Swapping side chains in an antibody against HicA

The target is toxin HicA from Alphaproteobacteria: MVKPAKLYQQLLASRAGVISFRDFVRLLEAFGFVHDRTIGSHRQYVHPKVPRSLPVQPTGKDAKRYQVRELLDIVEAYGLHIEK

The starting antibody Fv has a heavy chain (HC) and a light chain (LC), each numbered sequentially: VH: QVQLQESGPGLVKPSQTLSLTCSFSGFSLSDDTLAVGWIRQPSGKGLEWLAHIDSDDIKHYNPSLKSRLTISKDTSKNQVSLKITSVTAADTAVYFCARTSIRLQAIDSWGQGTLVTVSS VL: DIQMTQSTSSLSASVGDRVTITCRASQSIRNYINWYQQKPGKAVKLLIYWNTELHSGVPSRFSGSGSGTDYTLTISSLQQEDFATYFCQQVYSDPPTFGQGTKLEIK

The two are predicted to dock like this:
């Protein structure tokens, strides 16, 4: 499995890049997001530095592009880093 | 120019199935940040959320009503439909089509509503 | 289900007044509350989402505040067009539920 730091660098190099849902969740968790609650089909992931939850819809394949873009934007806006 | 328009039968007899259609314009359910669904308001009462459906055909129902509800969509026609089985007088209400922004977690556009009366 | 209670069903105020409408949740909803405006024969409008965020095109005289279980919609200077019924909605837990509404009547 590709390590989260490498996943992140790959996404930065290509913001149109495709990532599996499993790897997207690993990346979320590496940045310090935790699953807080589920509303309908969307898991709500929270981070202490981020005011609103990030809704994430589980899929059996690739993560939705808008969700990947939202994570990258949030990481930049709030100065998040991978905690390992 | 987001618009949603409800279409329904007006009058339905008890025990029958109520069918509603929402036709919308100014957006498409191919947009995976949106869902379209239904809210109702019985006369002189509050609003009750019923169901919505998203671009991936993922359906979400009010648990108290789930056994009687069926939501479906036709993305190419910009339509969403709701069926409510075994209606009673308690189902008399104004029915609203509503668009939910998944990112805002809010209903950002509503139709004007259509009255459905359940009466013999 | 989380119950949303708007203890005031109707209130009267004059143009120019500051008006507050309250909503109480049966448990903490951590700012996951929306406010809507309903006028007879018109489409319902979103005013405020996530407690304090003003929806596009909504006049700045509308604001939301509160935390935990207690939330407030404020109209800082009431206008003639603000005569309507106002609903809160929680979106913290399934199903999303609404308050019973507060009808604002202008004297």
């Amino acid at each position: 499995m590709v390590k989260p730091a490498k996943l992140y660098q790959q996404l930065l190099a290509s913001r149109a890049g495709v990532i599996s849902f499993r790897d997207f969740v690993r990346l979320l968790e590496a940045f310090g997001f935790v699953h807080d609650r589920t509303i309908g089909s969307h898991r709500q992931y929270v981070h202490p530095k981020v005011p609103r939850s990030l809704p994430v819809q589980p899929t059996g394949k690739d993560a939705k592009r808008y969700q990947v873009r939202e994570l990258l934007d949030i990481v930049e806006a709030y100065g998040l880093h991978i905690e390992k | 120019q987001v618009q949603l328009q409800e279409s329904g039968p007006g009058l339905v007899k008890p025990s029958q199935t109520l069918s509603l259609t929402c036709s919308f314009s100014g957006f498409s359910l191919s947009d995976d940040t949106l869902a379209v669904g239904w809210i109702r308001q019985p006369s002189g009462k509050g609003l009750e959320w019923l169901a919505h459906i998203d671009s991936d055909d993922i359906k979400h129902y009010n648990p108290s009503l789930k056994s009687r509800l069926t939501i479906s969509k036709d993305t190419s026609k910009n339509q969403v439909s709701l069926k409510i089985t075994s209606v009673t007088a308690a189902d008399t209400a104004v029915y609203f089509c509503a668009r939910t922004s998944i990112r805002l977690q809010a209903i950002d556009s509503w139709g004007q509503g259509t009255l459905v009366t359940v009466s013999s | 289900d989380i119950q949303m209670t708007q203890s005031t069903s109707s209130l009267s105020a004059s143009v120019g007044d500051r008006v507050t409408i309250t909503c109480r949740a049966s448990q903490s909803i951590r700012n996951y509350i929306n406010w809507y405006q309903q006028k007879p024969g018109k489409a319902v409008k979103l005013l405020i989402y996530w407690n304090t965020e003003l929806h596009s095109g909504v006049p700045s005289r509308f604001s939301g505040s509160g935390s935990g279980t207690d939330y407030t919609l404020t109209i800082s200077s009431l206008q003639q067009e603000d005569f309507a019924t106002y609903f809160c909605q929680q979106v913290y837990s399934d199903p999303p539920t609404f308050g019973q509404g507060t009808k604002l009547e202008i004297k």

All structures and outcomes here are computed rather than measured, and real binding may differ.

If the binder carried serine in place of HC Gln105, would its predicted binding get stronger?

Result: No, it would weaken sharply. The glutamine only grazes target Gln44, Ser53 and Pro55, yet with serine the antibody cannot be placed reliably on HicA. Serine is polar too, but may be too short to fill this space.

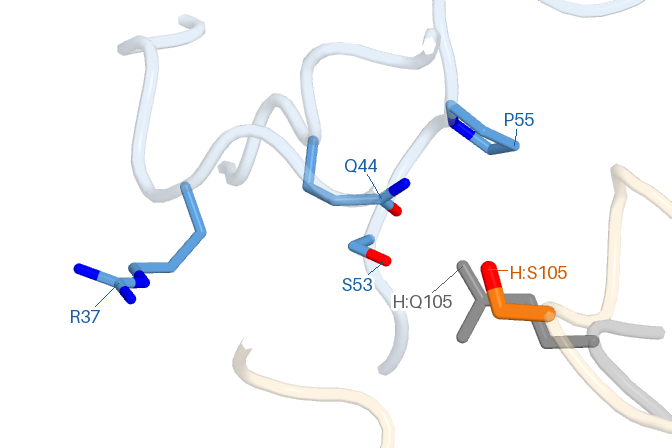
Serine in place of HC Gln105, with the old side chain gray, the new one orange, and target Arg37, Gln44, Ser53 and Pro55 blue. Only one of the repeated predictions is pictured each time, with dashes for its possible hydrogen bonds; the text follows the consensus of the predictions, so the two can differ.

Does tyrosine in place of HC Asp56, with serine in place of HC His60, impair predicted binding?

Result: Yes, severely. In the parent sequence, the best design so far, the aspartate forms a salt bridge with target Lys64 and the histidine rests against target Gly40. The new design has no dependable binding position. Losing the charge pair is a plausible cause, though either swap could be responsible.

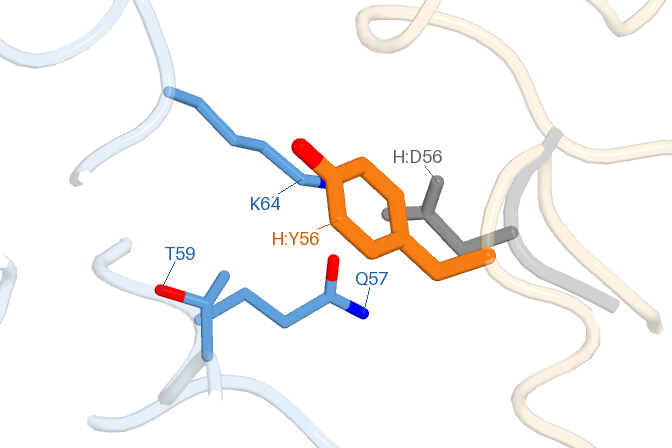
Tyrosine in place of HC Asp56, beside target Gln57, Thr59 and Lys64.

Compared with the parent sequence, does the design with glutamine in place of HC Ile58 have improved predicted binding?

Result: No, it is on a par. Isoleucine lies against target Gln57, while glutamine leans on target Ser41. One contact seems to stand in for the other, and the parent sequence stays unchanged.

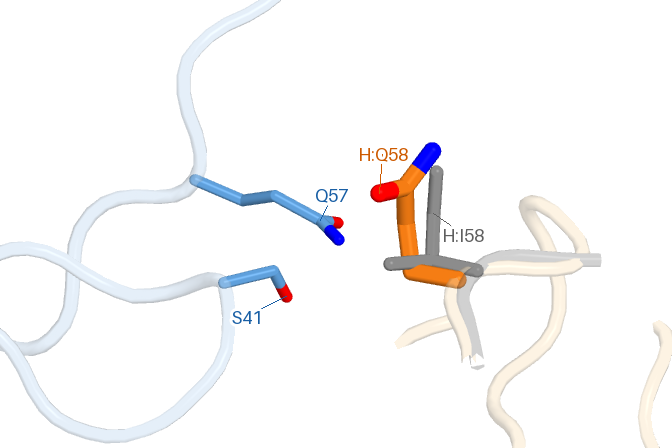
Glutamine in place of HC Ile58, with target Ser41 and Gln57.

Is a design with glutamate in place of HC Gln105 expected to keep, gain or lose binding?

Result: It is likely to lose a great deal. The light contacts with target Gln44, Ser53 and Pro55 give way to an uncertain complex. Glutamate has nearly glutamine's shape, but is charged and lacks its hydrogen bond donor, which suggests that size alone does not satisfy this site.

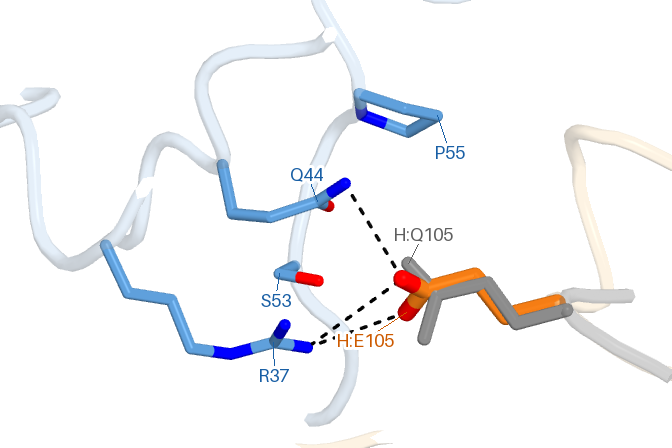
Glutamate in place of HC Gln105, near target Arg37, Gln44, Ser53 and Pro55.

Is tyrosine in place of LC Arg30, with aspartate in place of LC Ser93, a predicted upgrade?

Result: No, a steep downgrade. The arginine makes a salt bridge with target Asp36, despite sitting near the positive target Arg37, and the serine just brushes target Ile39. No convincing complex emerges after the swaps. The bridge may be worth more than relief from repulsion, but the added aspartate could also hurt.

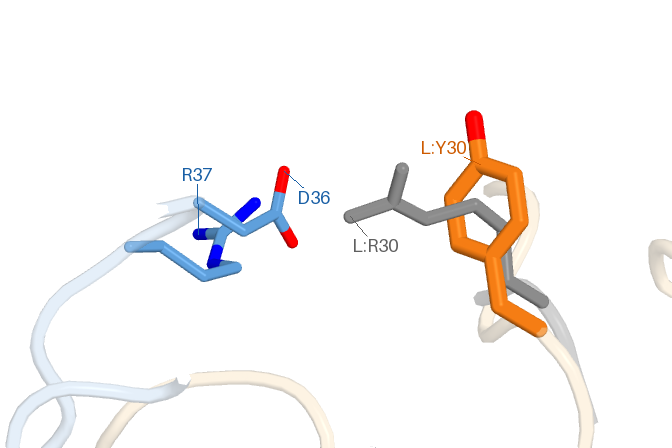
Tyrosine in place of LC Arg30, with target Asp36 and Arg37.

With histidine in place of HC Gln105 and aspartate in place of LC Tyr32, is the binder predicted to attach better?

Result: No, far less well. The tyrosine lies against target Arg37 and hydrogen bonds to the side chain and backbone of target Ser53, which the glutamine also skims. Aspartate offers no comparable ring surface, and histidine alters an already sensitive position. Both may contribute, although the new contacts are too uncertain to read.

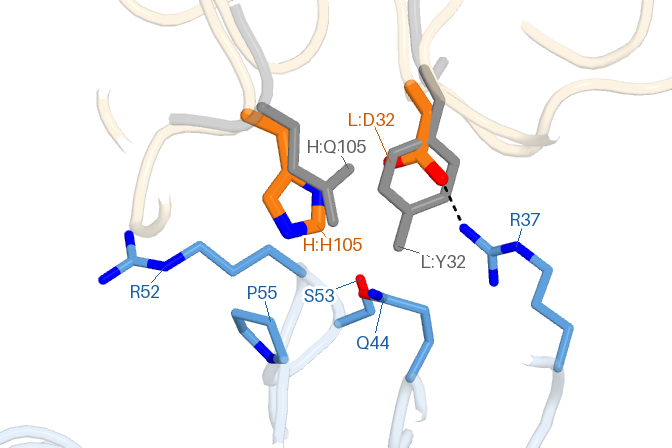
Aspartate in place of LC Tyr32 and histidine in place of HC Gln105, around target Arg37, Gln44 and Ser53.

If the binder carried serine in place of HC His60 and glutamate in place of LC Asp94, would modelled binding get stronger?

Result: No, it would weaken instead. The histidine touches target Gly40, while the aspartate hydrogen bonds to that glycine's backbone and presses on target Ile39. The new design finds no clear placement. Shortening one side chain and lengthening the other may spoil the fit around this loop.

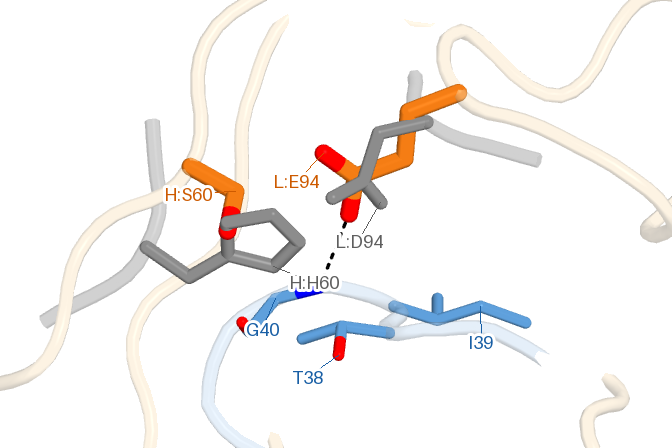
Glutamate in place of LC Asp94 and serine in place of HC His60, by target Thr38, Ile39 and Gly40.

Does tryptophan in place of LC Tyr32, with threonine in place of LC Asp94, impair computed binding?

Result: Yes, heavily. The original pair holds target Arg37, Ser53, Ile39 and Gly40, whereas the new pair yields no trustworthy complex. Tryptophan is still aromatic, but its bulk and missing hydroxyl may not suit the site. Its effect cannot be separated from the threonine's.

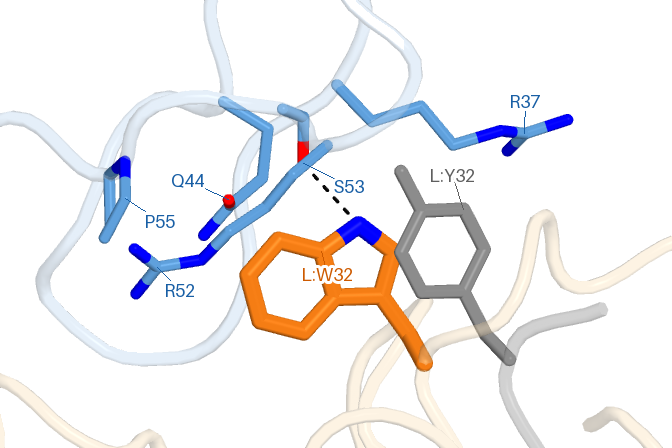
Tryptophan in place of LC Tyr32, near target Arg37, Gln44, Arg52, Ser53 and Pro55.

Against the parent sequence, has predicted binding improved with glutamate in place of HC Asp32 and glutamine in place of LC Asp94?

Result: Yes, it has improved, and both swaps are carried forward. HC Asp32 simply rests against target Lys64 and Tyr66. Glutamate, one carbon longer, keeps the tyrosine contact and forms a salt bridge with the lysine. LC Gln94 gives up the aspartate's hold on target Ile39 and Gly40, and only grazes them.

Elsewhere, HC Ile58 meets target Ser41, HC Gln105 settles against target Gln44, and HC Arg103 gains a backbone hydrogen bond to target Arg52. Hydrogen bonds from HC Asp54 to target Gln57 and from LC Tyr32 to target Ser53 disappear. Neither swap can take sole credit.

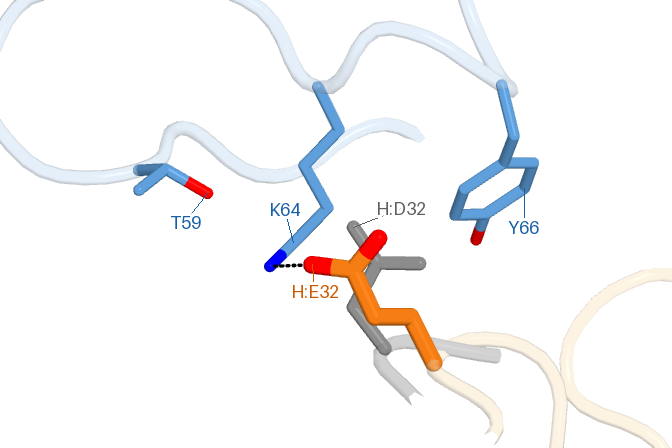
Glutamate in place of HC Asp32, with target Thr59, Lys64 and Tyr66.

Should we expect serine in place of HC Thr33, plus glutamine in place of LC Glu53, to keep, gain or lose binding?

Result: A gain is likely, and this design becomes the parent sequence. Serine sits against target Tyr66 and glutamine against target Pro51, just like the residues they replace. HC Glu32 trades its salt bridge with target Lys64 for simple packing. These contacts do not explain the gain.

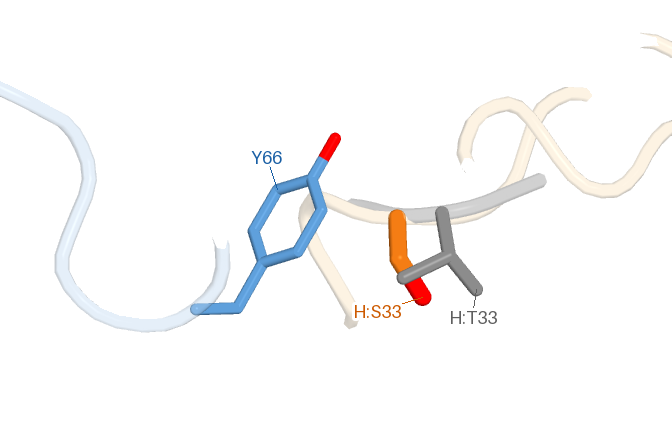
Serine in place of HC Thr33, beside target Tyr66.

Is histidine in place of LC Gln94 a predicted upgrade?

Result: No, more of a sidegrade, so glutamine stays. Both side chains scarcely reach target Ile39 and Gly40, which may be why exchanging them matters little.

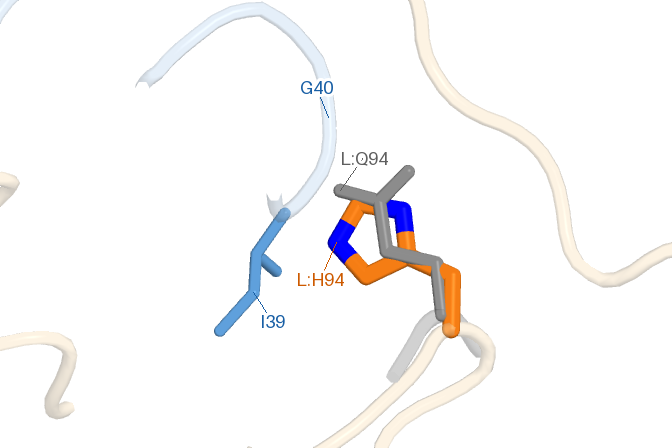
Histidine in place of LC Gln94, with target Ile39 and Gly40.

With leucine in place of LC Tyr32 and lysine in place of LC Gln94, is the binder expected to attach better than before?

Result: No, much less well. In the current parent sequence, the tyrosine hydrogen bonds to target Asp36 and nestles among target Asp36, Arg37, Ile39 and Gln44, while the glutamine is peripheral. The new complex is poorly defined. Leucine's lack of a ring and hydroxyl is a reasonable explanation, though lysine's charge may contribute.

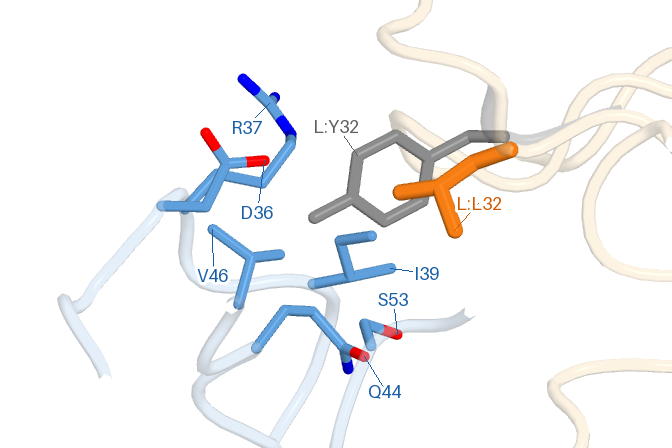
Leucine in place of LC Tyr32, overlaid on the parent structure with target Asp36, Arg37, Ile39 and Gln44.

If the binder carried tyrosine in place of HC Ser33 and lysine in place of LC Tyr92, would predicted binding strengthen?

Result: No, it would weaken greatly. The serine sits against target Tyr66, and LC Tyr92 holds target Arg37 through packing and hydrogen bonds from both backbone and side chain. No reliable arrangement follows the swaps. A large ring could crowd target Tyr66, and lysine could repel target Arg37.

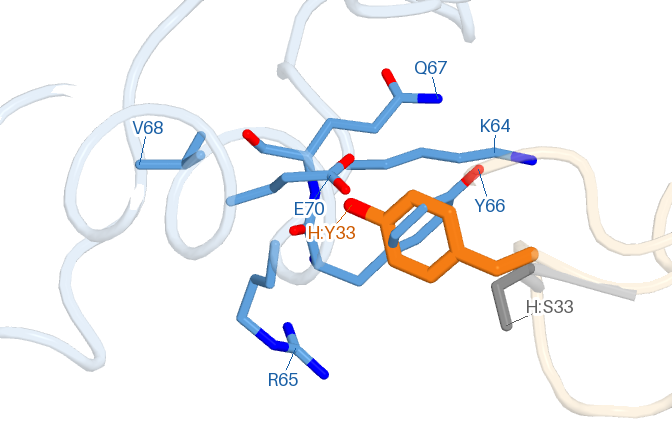
Tyrosine in place of HC Ser33, overlaid on the parent structure with target Lys64, Tyr66 and Glu70.

Does arginine in place of LC Val91 impair modelled binding?

Result: No, it improves it, and the swap joins the parent sequence. Arginine, like valine, makes only glancing contact with target Ile39. However, HC Gln105 gains a hydrogen bond to target Gln44 and closer contact with target Pro55. The benefit therefore seems indirect, perhaps through positioning of the third HC binding loop.

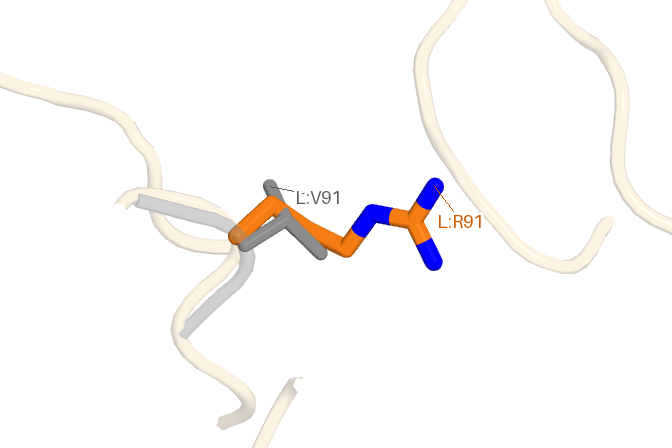
Arginine in place of LC Val91, with no target residue close enough to be drawn.

Compared with the parent sequence, does arginine in place of HC Gln105 give improved predicted binding?

Result: No, it declines sharply. Arginine lies against target Ile39 and Gln44, but lacks glutamine's hydrogen bond to target Gln44 and its contact with target Pro55. Together with the serine and glutamate designs, this points to a need for a neutral amide of glutamine's length.

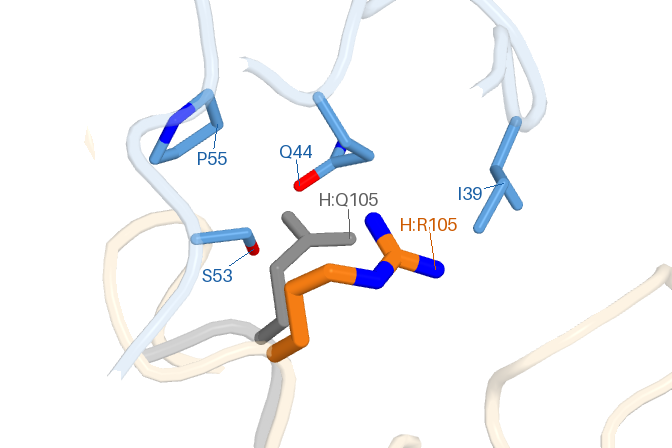
Arginine in place of HC Gln105, among target Ile39, Gln44, Ser53 and Pro55.

Is a design with isoleucine in place of HC Glu32 and leucine in place of HC Ile102 expected to keep, gain or lose binding?

Result: A large loss is likely. The glutamate again bridges to target Lys64 in the current parent sequence. Isoleucine still touches target Lys64 and Tyr66 but cannot pair charges, while leucine preserves the contact with target His42.

Packing on target Ser41, Gln44 and Val46 by HC Ile58, HC Gln105 and LC Trp50, respectively, is lost, and HC Arg103 approaches the similarly charged target Arg52. New hydrogen bonds from LC Trp50 to target Ser53 and from LC Gln53 to the target Pro51 backbone apparently cannot compensate. Either swap could drive these shifts.

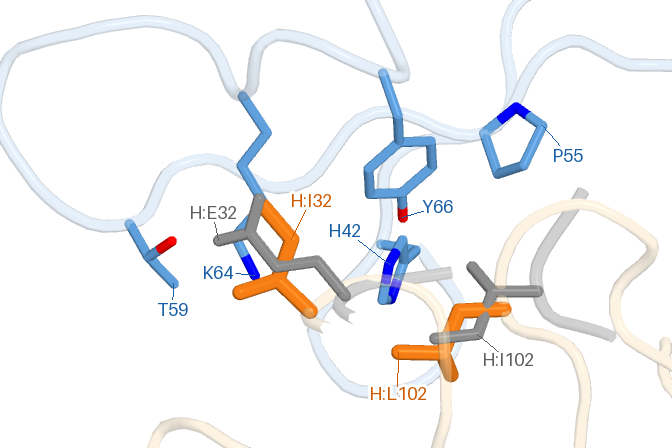
Isoleucine in place of HC Glu32 and leucine in place of HC Ile102, with target His42, Lys64 and Tyr66.

Is aspartate in place of HC Glu32, with phenylalanine in place of HC Leu34, a predicted upgrade?

Result: No, a downgrade. Aspartate stays against target Lys64 and Tyr66 but loses the salt bridge, and HC Arg103 again nears target Arg52. The shorter acid may lack the necessary reach. Neither residue at HC position 34 touches HicA consistently, though phenylalanine could act indirectly.

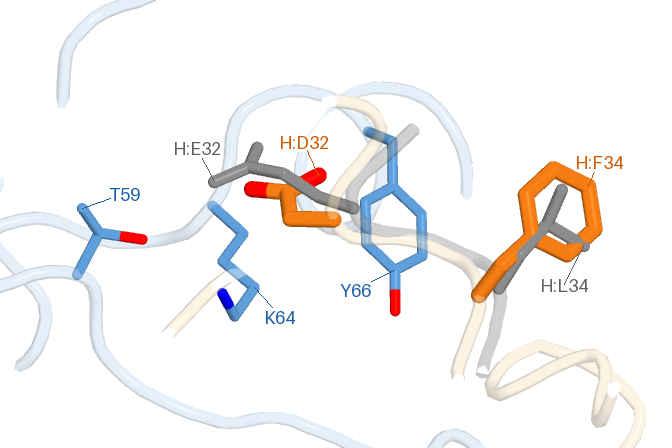
Aspartate in place of HC Glu32 and phenylalanine in place of HC Leu34, with target Thr59, Lys64 and Tyr66.

The best design overall carries HC Glu32, HC Ser33, LC Gln53, LC Arg91 and LC Gln94. Its interface is confidently modelled, and it is predicted to bind far better than the starting antibody.

Its sequence is: VH: QVQLQESGPGLVKPSQTLSLTCSFSGFSLSDESLAVGWIRQPSGKGLEWLAHIDSDDIKHYNPSLKSRLTISKDTSKNQVSLKITSVTAADTAVYFCARTSIRLQAIDSWGQGTLVTVSS VL: DIQMTQSTSSLSASVGDRVTITCRASQSIRNYINWYQQKPGKAVKLLIYWNTQLHSGVPSRFSGSGSGTDYTLTISSLQQEDFATYFCQQRYSQPPTFGQGTKLEIK

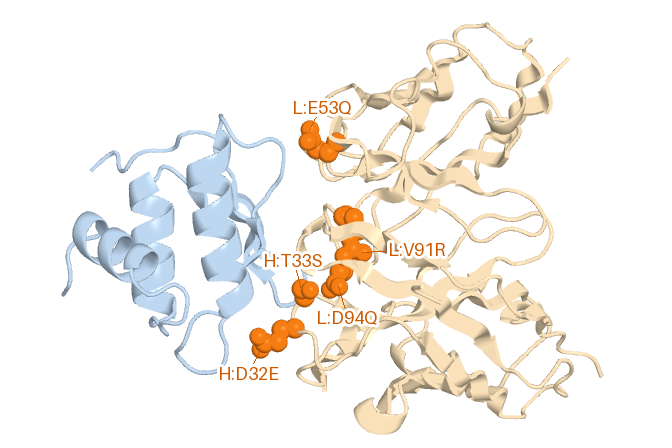
The final complex, with HicA pale blue, the antibody pale orange, and side chains that differ from the start as orange spheres.

For this face of HicA, the predictions favor well-placed complementary charges: HC Glu32 and HC Asp56 at target Lys64, HC Arg103 at target Glu70, and LC Arg30 at target Asp36. They also favor aromatic side chains that can hydrogen bond, with LC Tyr32 and LC Tyr92 around target Asp36 and Arg37. LC Trp50 covers target Val46 and Pro51 through Ser53, though it and HC Arg103 are never swapped.

The clearest preferences, because single swaps isolate them, are glutamine at HC position 105, against target Gln44 and Pro55, and arginine at LC position 91, which appears to support it. HC position 58 accepts isoleucine or glutamine, and LC position 94 accepts glutamine or histidine.

The predictions argue against shortening or charging HC Gln105. With less certainty, since these swaps come in pairs, they also discourage replacing either of those LC tyrosines, removing salt bridge partners, shrinking HC His60 beside target Gly40, or putting a bulky ring at HC position 33 against target Tyr66.